Redesigning a two-helix binder against an Arp2/3 complex subunit

The target was actin-related protein 2/3 complex subunit 5 from Basidiomycota, possibly only one domain of it. It belongs to the assembly that starts new actin branches on existing filaments. Nothing here was tested at the bench: the structures and every effect on binding are a model's predictions.

Target sequence: MDNFRKIDIDQYDEDAITNEELVEPYPKSAEDALVEAKAKSTEVRTLIGRGDTAGALSLVLSDYPYGPEVEDAKHVTLQSLLEIVNSTKSSDISNAVKSISIDQRDALMKYLYKGLELGGEREGINCAVLLGWHERLTEVAGTGCIVRVLSDRRRV

The binder was a 66-residue minibinder, two helices joined by a loop.

Starting design: QRDDDDDDERERREYRRRLRRLIEMLEEILKRLERYIEKNGSTDEKYKRLIEILRDFIRYFRRLLD

Backbone model:
């Protein structure tokens, strides 16, 4: 498996592309994933109402659904993520990003790219807000985060 | 004339600036990947896949500038 080695140490973190690009299926049934996503959606709205952006992000970005077998759960989760980013003041974005884990920053970047991709097709997505988050997240996480996200086969 | 018109222009300029910067980041990543593959040979499918994804996003984001 030597052909899964890192791309370019000079440009990226040594971990920018990992051997873990081979992906196990999402471990929950479509039904269980959807129930969980809906429960998280309700809690996210509570956390947004409290102004707890980092808590809302941490909840949504933990054990997020991925892959083709859980499309309904993926849709609910993306909507929760969009509610968080749309409700957060621009001045609070950097602190929110700094308050979540490195793995959660990668997950957040994955959702930002998903949202930006959908923004040309759907009126409910504000690409200007997503670009603001992308800029702040890249300042904290570095461009290695982008490479890891675009390389990750776990599709949200 | 209208303060709303001035605010809309500012928002549009800011949106386009951030979009151009994102495209520039992706283009720089793509250039370094292509240089790496040229130097070391194109043997790994994950690099080819990443290049195609980068090119698709760059093309898409350039269309948004139009």
């Amino acid at each position: 498996m030597d052909n899964f080695r890192k791309i370019d140490i000079d440009q990226y973190d040594e971990d920018a592309i990992t051997n873990e690009e081979l992906v196990e299926p999402y471990p929950k049934s479509a039904e269980d994933a959807l129930v969980e996503a809906k429960a998280k959606s309700t809690e996210v709205r509570t956390l947004i109402g409290r102004g707890d952006t980092a808590g809302a992000l941490s909840l949504v970005l933990s054990d997020y659904p991925y892959g083709p077998e859980v499309e309904d759960a993926k849709h609910v989760t993306l909507q929760s993520l969009l509610e968080i980013v749309n409700s957060t003041k621009s001045s609070d974005i950097s602190n929110a990003v700094k308050s979540i884990s490195i793995d959660q920053r990668d997950a957040l970047m994955k959702y930002l790219y998903k949202g930006l991709e959908l923004g040309g097709e759907r009126e409910g997505i504000n690409c200007a807000v997503l670009l603001g988050w992308h800029e702040r997240l890249t300042e904290v996480a570095g461009t290695g985060c982008i490479v890891r996200v675009l390389s990750d086969r776990r599709r949200v | 004339q209208r303060d709303d018109d001035d605010d809309d222009e500012r928002e549009r300029r800011e949106y386009r600036r951030r979009l151009r910067r994102l495209i520039e980041m992706l283009e720089e990543i793509l250039k370094r990947l292509e240089r790496y593959i040229e130097k070391n040979g194109s043997t790994d499918e994950k690099y080819k896949r990443l290049i195609e994804i980068l090119r698709d996003f760059i093309r898409y984001f350039r269309r948004l500038l139009d």

The target site was mostly helical. It offered greasy surface at Leu131, Ile146 and Leu150, the aromatic ring of Tyr113, acidic Glu117 and Glu135, and a basic patch at Arg153 and Arg155. In the starting pose, binder helix 1 ran from Cys127, Ala128 and Leu131 towards Ile146, and helix 2 lay across Leu150, Tyr113 and Leu116. Each candidate below was built on the running best, which changed only when a candidate was predicted to beat it.

1. The first candidate carried L33V/D44K/L50Y. Binder Leu33, in helix 1, touched target Ile7; Asp44, in the loop, touched Asn3; and Leu50, in helix 2, lay against Leu150. The predicted binding outcome for the trio, with the starting design as the point of comparison, was a large loss, and the start remained the running best. The model settled on no trustworthy pose, so the contacts cannot say which replacement did the harm.

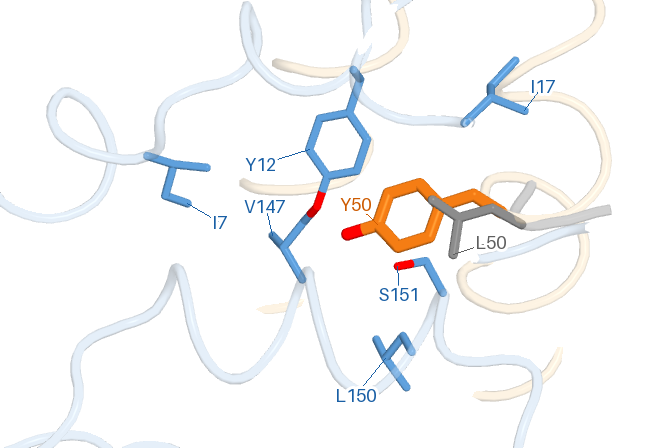
Close-up of L50Y, with the old side chain in gray, the new one in orange and target residues including Leu150, Val147 and Ile17 in blue. Here and below, any dashes link polar atoms that lie close in one sampled model; a bond that most other predictions lack is treated as absent in the text.

2. Next came R18A/L26F, both in helix 1. Arg18 packed on target Leu131 and Gly132 and paired its charge with Glu135, though it also sat near the like-charged Arg136. Leu26 only grazed Tyr113, Ile146 and Leu150. With this pair, affinity for the target was predicted to decrease, and the running best stood. Phe26 now packed on all three of its neighbours, but Ala18 kept only Leu131, and the pose shifted, costing Arg17 its own salt bridge to Glu135. Lost charge pairing with Glu135 may have outweighed the added aromatic contact.

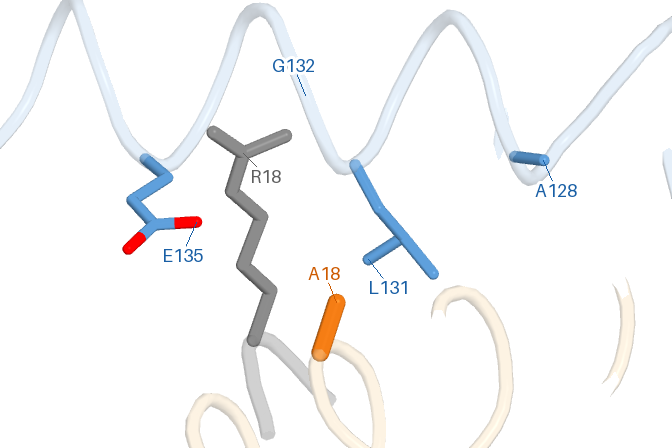
Close-up of R18A, with target residues Ala128, Leu131, Gly132 and Glu135.

3. This candidate made three replacements in helix 2, Y47S/I53L/F57I. Tyr47 packed on target Ile7 and Ile17, Ile53 on Leu150, and Phe57 on Tyr113, Glu117 and Leu150. With them, the binder was predicted to hold the target far less firmly, so nothing was carried forward. No reliable pose emerged. Serine is small and polar, a poor match for two isoleucines, but the three effects cannot be separated.

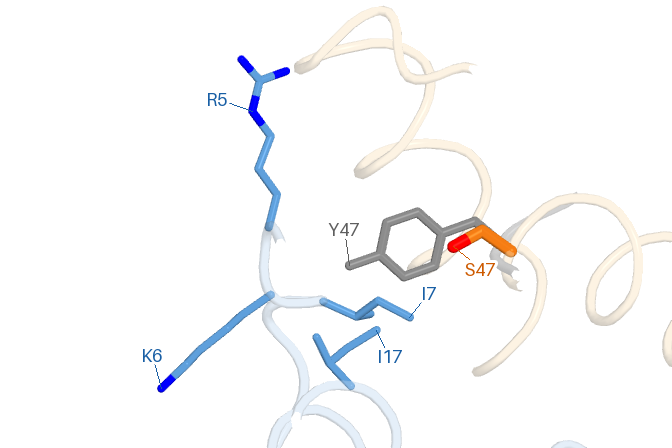
Close-up of Y47S, with target residues Arg5, Lys6, Ile7 and Ile17.

4. I29P changed one residue in the middle of helix 1. Ile29 packed on target Tyr12, Ile146 and Val147, and its backbone hydrogen-bonded to Tyr12. The interface after I29P was predicted to be much less stable, and the running best was kept. The model could not place this variant dependably. Proline lacks the backbone N–H that helices rely on, so a disturbed helix 1 is a likely cause.

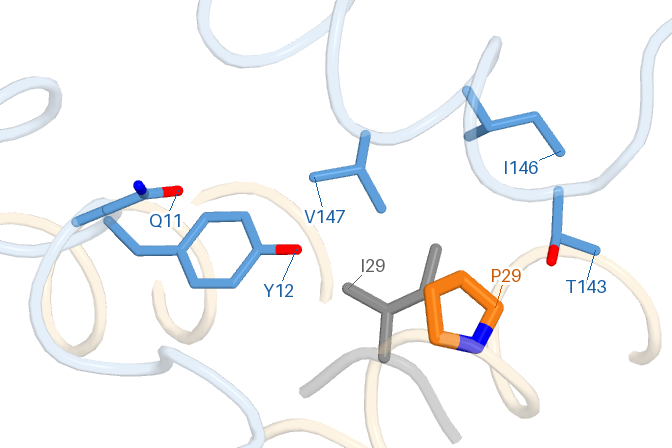
Close-up of I29P, with target residues Gln11, Tyr12, Thr143, Ile146 and Val147.

5. Y15L acted near the start of helix 1, where Tyr15 packed on target Cys127, Ala128 and Leu131. By the model's assessment, the candidate underperformed the running best, which stayed in place. Leu15 kept Cys127 and Ala128 but lost Leu131. The pose also shifted: Met25 gained Thr143 and Ile146, while Arg17 lost its salt bridge to Glu135. The smaller, non-aromatic side chain probably covered this patch less well.

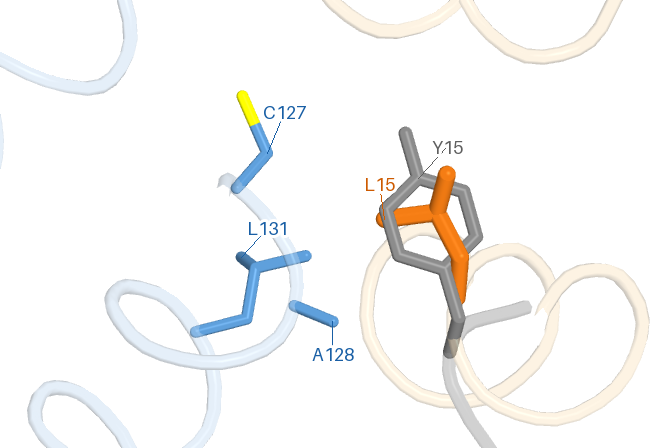
Close-up of Y15L, with target residues Cys127, Ala128 and Leu131.

6. L22Q replaced a helix 1 leucine that packed on target His134. The predicted binding outcome, compared with the running best, was a large loss, and the replacement was dropped. No pose could be relied on, so new contacts cannot be described. Glutamine's polar end was probably a poor substitute for a greasy side chain here.

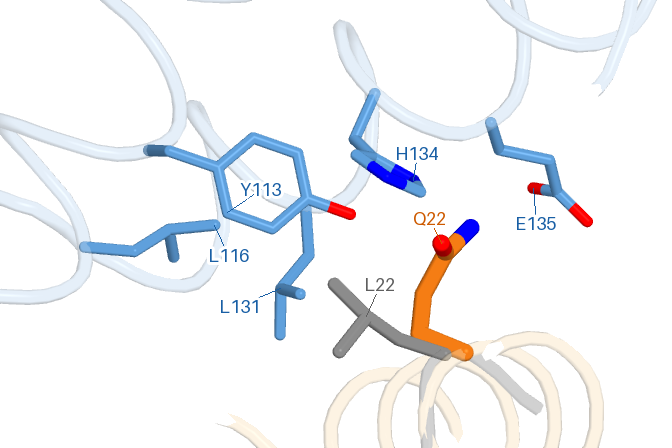
Close-up of L22Q laid onto the earlier design's pose, with target residues including Leu131, His134 and Glu135.

7. F57Y returned to helix 2, where Phe57 packed on target Tyr113, Glu117 and Leu150. With this replacement, affinity for the target was predicted to increase, and Tyr57 entered the running best. It held all three packing contacts and added a hydrogen bond to Glu117. The likely benefit was a hydroxyl group that could satisfy an acidic neighbour while the aromatic ring stayed.

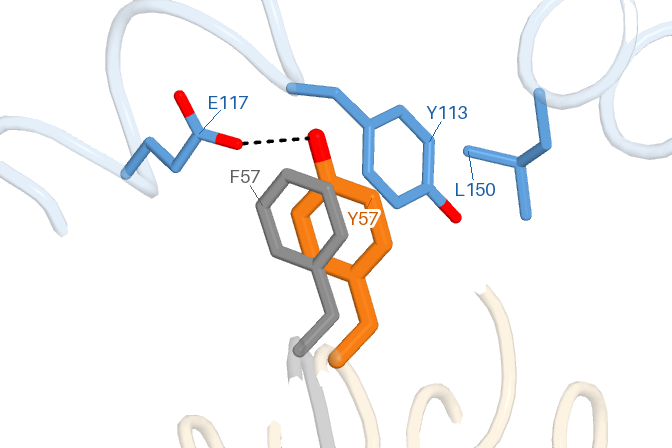
Close-up of F57Y, with target residues Tyr113, Glu117 and Leu150.

8. M25L/L26H changed two neighbours in helix 1. Met25 packed on target Thr138, and Leu26 still only skimmed Tyr113, Ile146 and Leu150. With both replacements, the binder was predicted to hold the target more firmly, and both were carried forward. Leu25 now packed on Ile146, and His26 packed on Tyr113 and hydrogen-bonded to it. Arg17 lost its salt bridge to Glu135 and Ile29 its packing on Val147. The new greasy and polar contacts plausibly outweighed those losses, but the pair's effects were not separated.

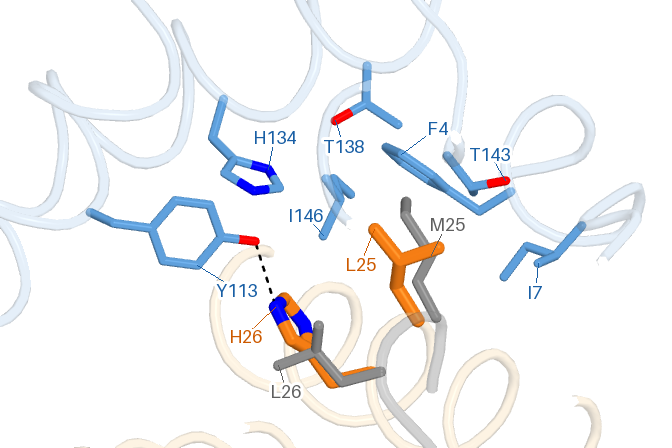
Close-up of M25L/L26H, with target residues including Tyr113, Thr138, Thr143 and Ile146.

9. Y15F/I51A/Y60I spanned both helices. Tyr15 packed on target Cys127, Ala128 and Leu131; Ile51 had no steady target contact; and Tyr60 packed on Leu116 and Glu117 and hydrogen-bonded to their backbone. The interface after these replacements was predicted to be more stable, and all three joined the running best. Phe15 kept every contact of Tyr15, Ala51 still touched nothing steadily, and Ile60 kept only Glu117. Tyr57 also stopped packing on Glu117. With contacts lost overall, the interface does not explain the gain, nor can it be assigned to one replacement.

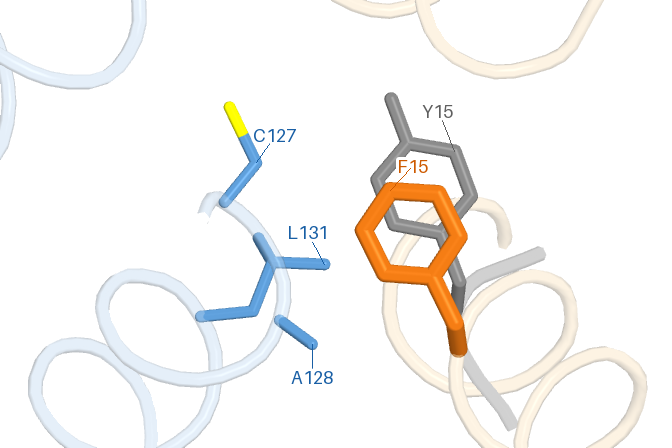
Close-up of Y15F, with target residues Cys127, Ala128 and Leu131.

10. L19Y/H26M altered helix 1 again. Leu19 packed on target Leu131, while His26 packed on Tyr113 and hydrogen-bonded to it. By the model's assessment, this candidate fell far short of the running best, which was retained. There was no dependable pose to inspect. Methionine could not replace the histidine's side-chain hydrogen bond, but the bulkier Tyr19 may equally have been at fault.

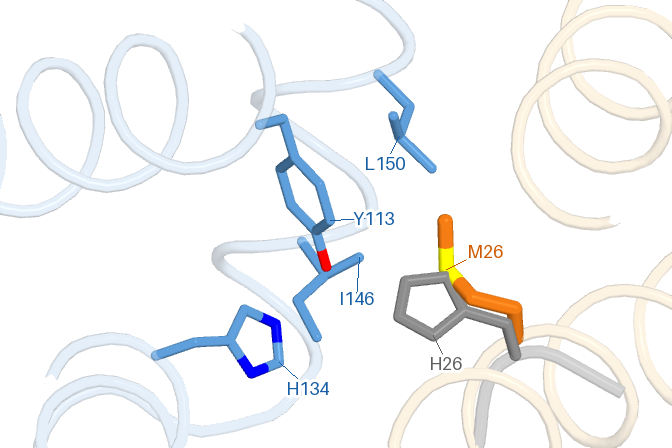
Close-up of H26M, with target residues Tyr113, His134, Ile146 and Leu150.

11. R49Q targeted a helix 2 arginine that packed on target Arg153 while lying close to the like charges of Arg153 and Arg155. The predicted binding outcome, beside the running best, was a wash, and Arg49 stayed. Gln49 made a hydrogen bond to Arg153. Relief from charge repulsion was probably offset by the lost packing.

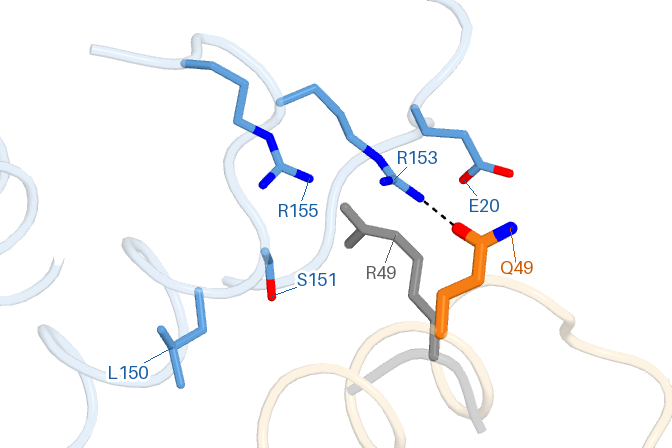
Close-up of R49Q, with target residues including Ser151, Arg153 and Arg155.

12. R21H/F61K paired a helix 1 replacement with one in helix 2. Arg21 formed a salt bridge with target Glu135, and Phe61 packed on Tyr113 and Leu116. With both changed, affinity for the target was predicted to drop sharply, and neither was kept. His21 merely packed on Glu135, and Lys61 hydrogen-bonded to the backbone of Leu116. Elsewhere, Leu19 lost Leu131, and Ile53 and Tyr57 lost Leu150. Giving up a salt bridge and a greasy aromatic contact together probably hurt, though their shares are unknown.

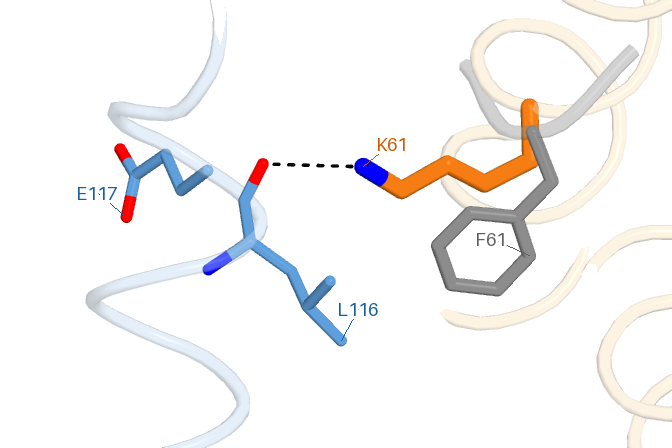
Close-up of F61K, with the old binder laid onto the new pose and target residues Leu116 and Glu117.

13. R18Y revisited helix 1. Arg18 packed on target Leu131 and formed a salt bridge with Glu135, near like-charged Arg136. With Tyr18, the binder was predicted to hold the target much less firmly, and the arginine was retained. The tyrosine packed on Leu131, His134 and Glu135 and hydrogen-bonded to His134, so it did not lack contacts. Losing the positive charge opposite Glu135 is the likelier problem.

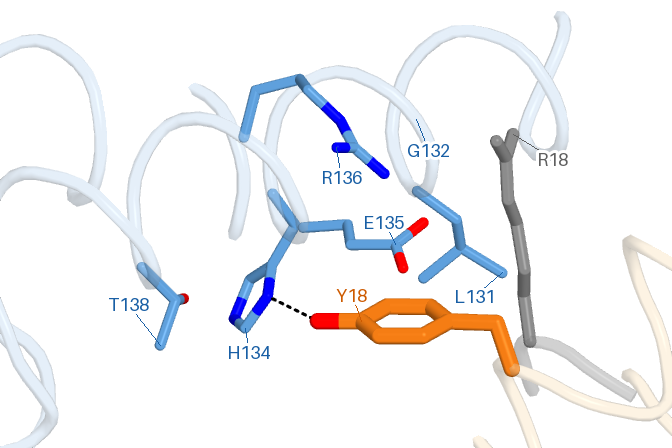
Close-up of R18Y, with target residues including Leu131, His134, Glu135 and Arg136.

14. L64V shortened a side chain near the end of helix 2, where Leu64 packed on target Cys127. The interface after L64V was predicted to be much less stable, and the replacement was not adopted. Val64 made no steady contact with the target. The smaller side chain probably left that greasy contact unfilled.

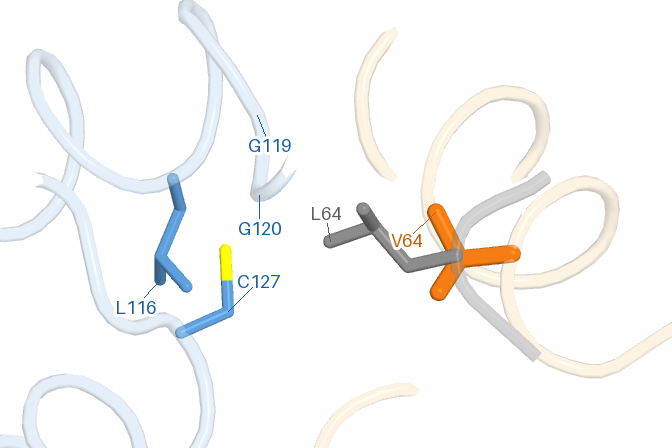
Close-up of L64V, with target residues Leu116, Gly119, Gly120 and Cys127.

15. L22V/L50G trimmed one leucine in each helix. Leu22 packed on target His134 and Leu50 on Leu150. By the model's assessment, the candidate performed far worse than the running best, which stood unchanged. Val22 and Gly50 made only glancing contact, and Leu25 lost Ile146. Reduced greasy bulk is a plausible cause, but the two effects were not isolated.

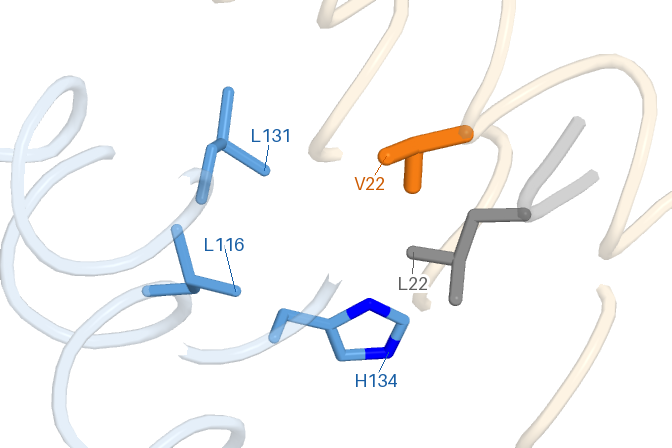
Close-up of L22V, with target residues Leu116, Leu131 and His134.

16. I29L swapped one greasy residue for another of equal size in helix 1, where Ile29 packed on target Ile146. The predicted binding outcome, against the running best, was a wash, and Ile29 stayed. Leu29 kept the contact with Ile146, although Leu25 lost its own. Similar size and greasiness probably account for the tie.

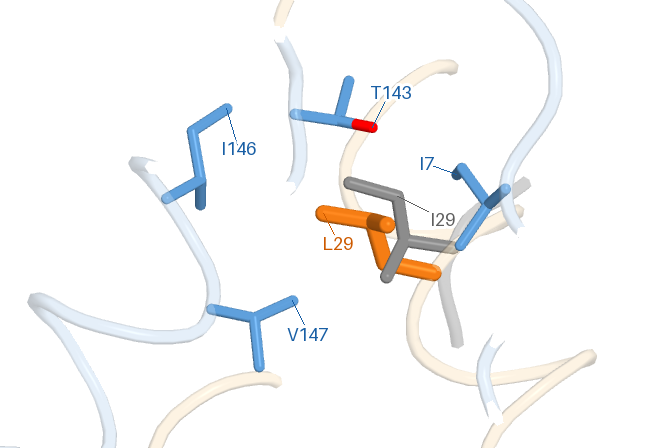
Close-up of I29L, with target residues Ile7, Thr143, Ile146 and Val147.

17. R49E reversed the charge in helix 2, at the arginine beside target Arg153 and Arg155. With Glu49, affinity for the target was predicted to stay put, and the running best was left alone. A salt bridge to Arg153 replaced the crowding of like charges. Why this brought no gain is not clear from the contacts; perhaps the pairing was too weak to matter.

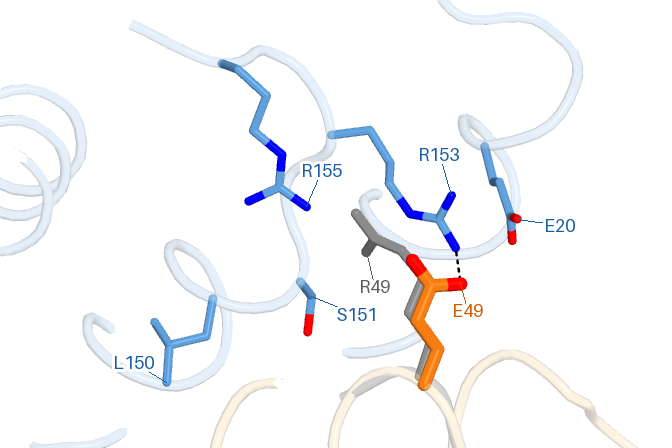
Close-up of R49E, with target residues including Glu20, Arg153 and Arg155.

18. F15W/I29L combined two helix 1 replacements. Phe15 packed on target Cys127, Ala128 and Leu131, and Ile29 on Ile146. With both, the binder was predicted to hold the target far less firmly, and neither was adopted. Leu29 kept Ile146, but Trp15 lost Cys127. Since I29L alone had made no real difference, the larger tryptophan was probably the burden.

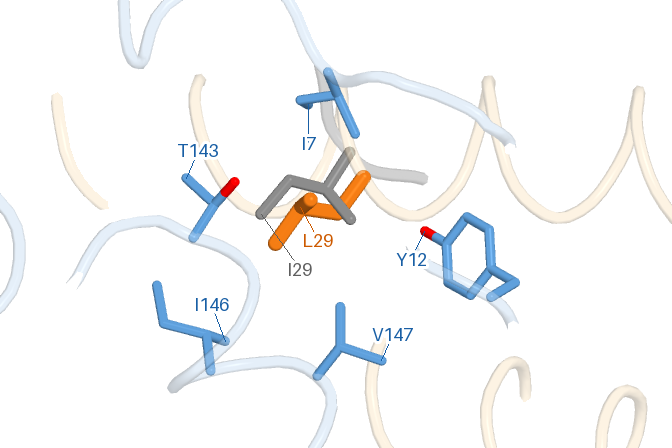
Close-up of I29L, with target residues including Tyr12, Thr143, Ile146 and Val147.

The best design overall was therefore the one reached with Y15F/I51A/Y60I, which also carried F57Y and M25L/L26H. It was predicted to bind far better than the starting design.

Final design: QRDDDDDDERERREFRRRLRRLIELHEEILKRLERYIEKNGSTDEKYKRLAEILRDYIRIFRRLLD

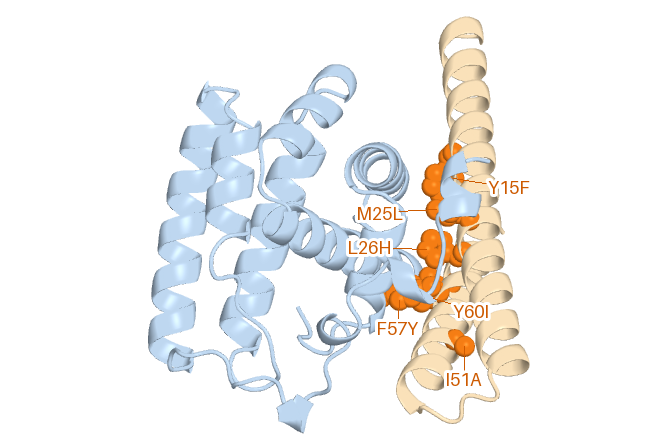
The whole final complex, with the target in pale blue, the binder in pale orange and the side chains that differ from the start as orange spheres.

What the predictions favor is a greasy two-helix face with a few well-placed polar groups. At position 15, they favor phenylalanine against Cys127, Ala128 and Leu131: leucine did worse than tyrosine, and tryptophan probably overfilled the spot. Leucine suits position 22 beside His134 and position 64 beside Cys127. Position 29 accepts isoleucine or leucine against Ile146, but not proline. Leu50 is probably worth keeping against Leu150, though it was only ever changed alongside other residues.

Polar groups seem to help where they have a partner. Arg18 should keep its positive charge facing Glu135, and Arg21 probably should too. Tyrosine at 57 is favored over phenylalanine, although its contact with Glu117 did not persist in the final pose. Histidine at 26, beside Tyr113, came with a gain, but always in company. At position 49, near Arg153 and Arg155, arginine, glutamine and glutamate were predicted to be equivalent, so effort is better spent elsewhere. Above all, the predictions warn against shrinking the greasy contacts, breaking helix 1 or removing the charge opposite Glu135.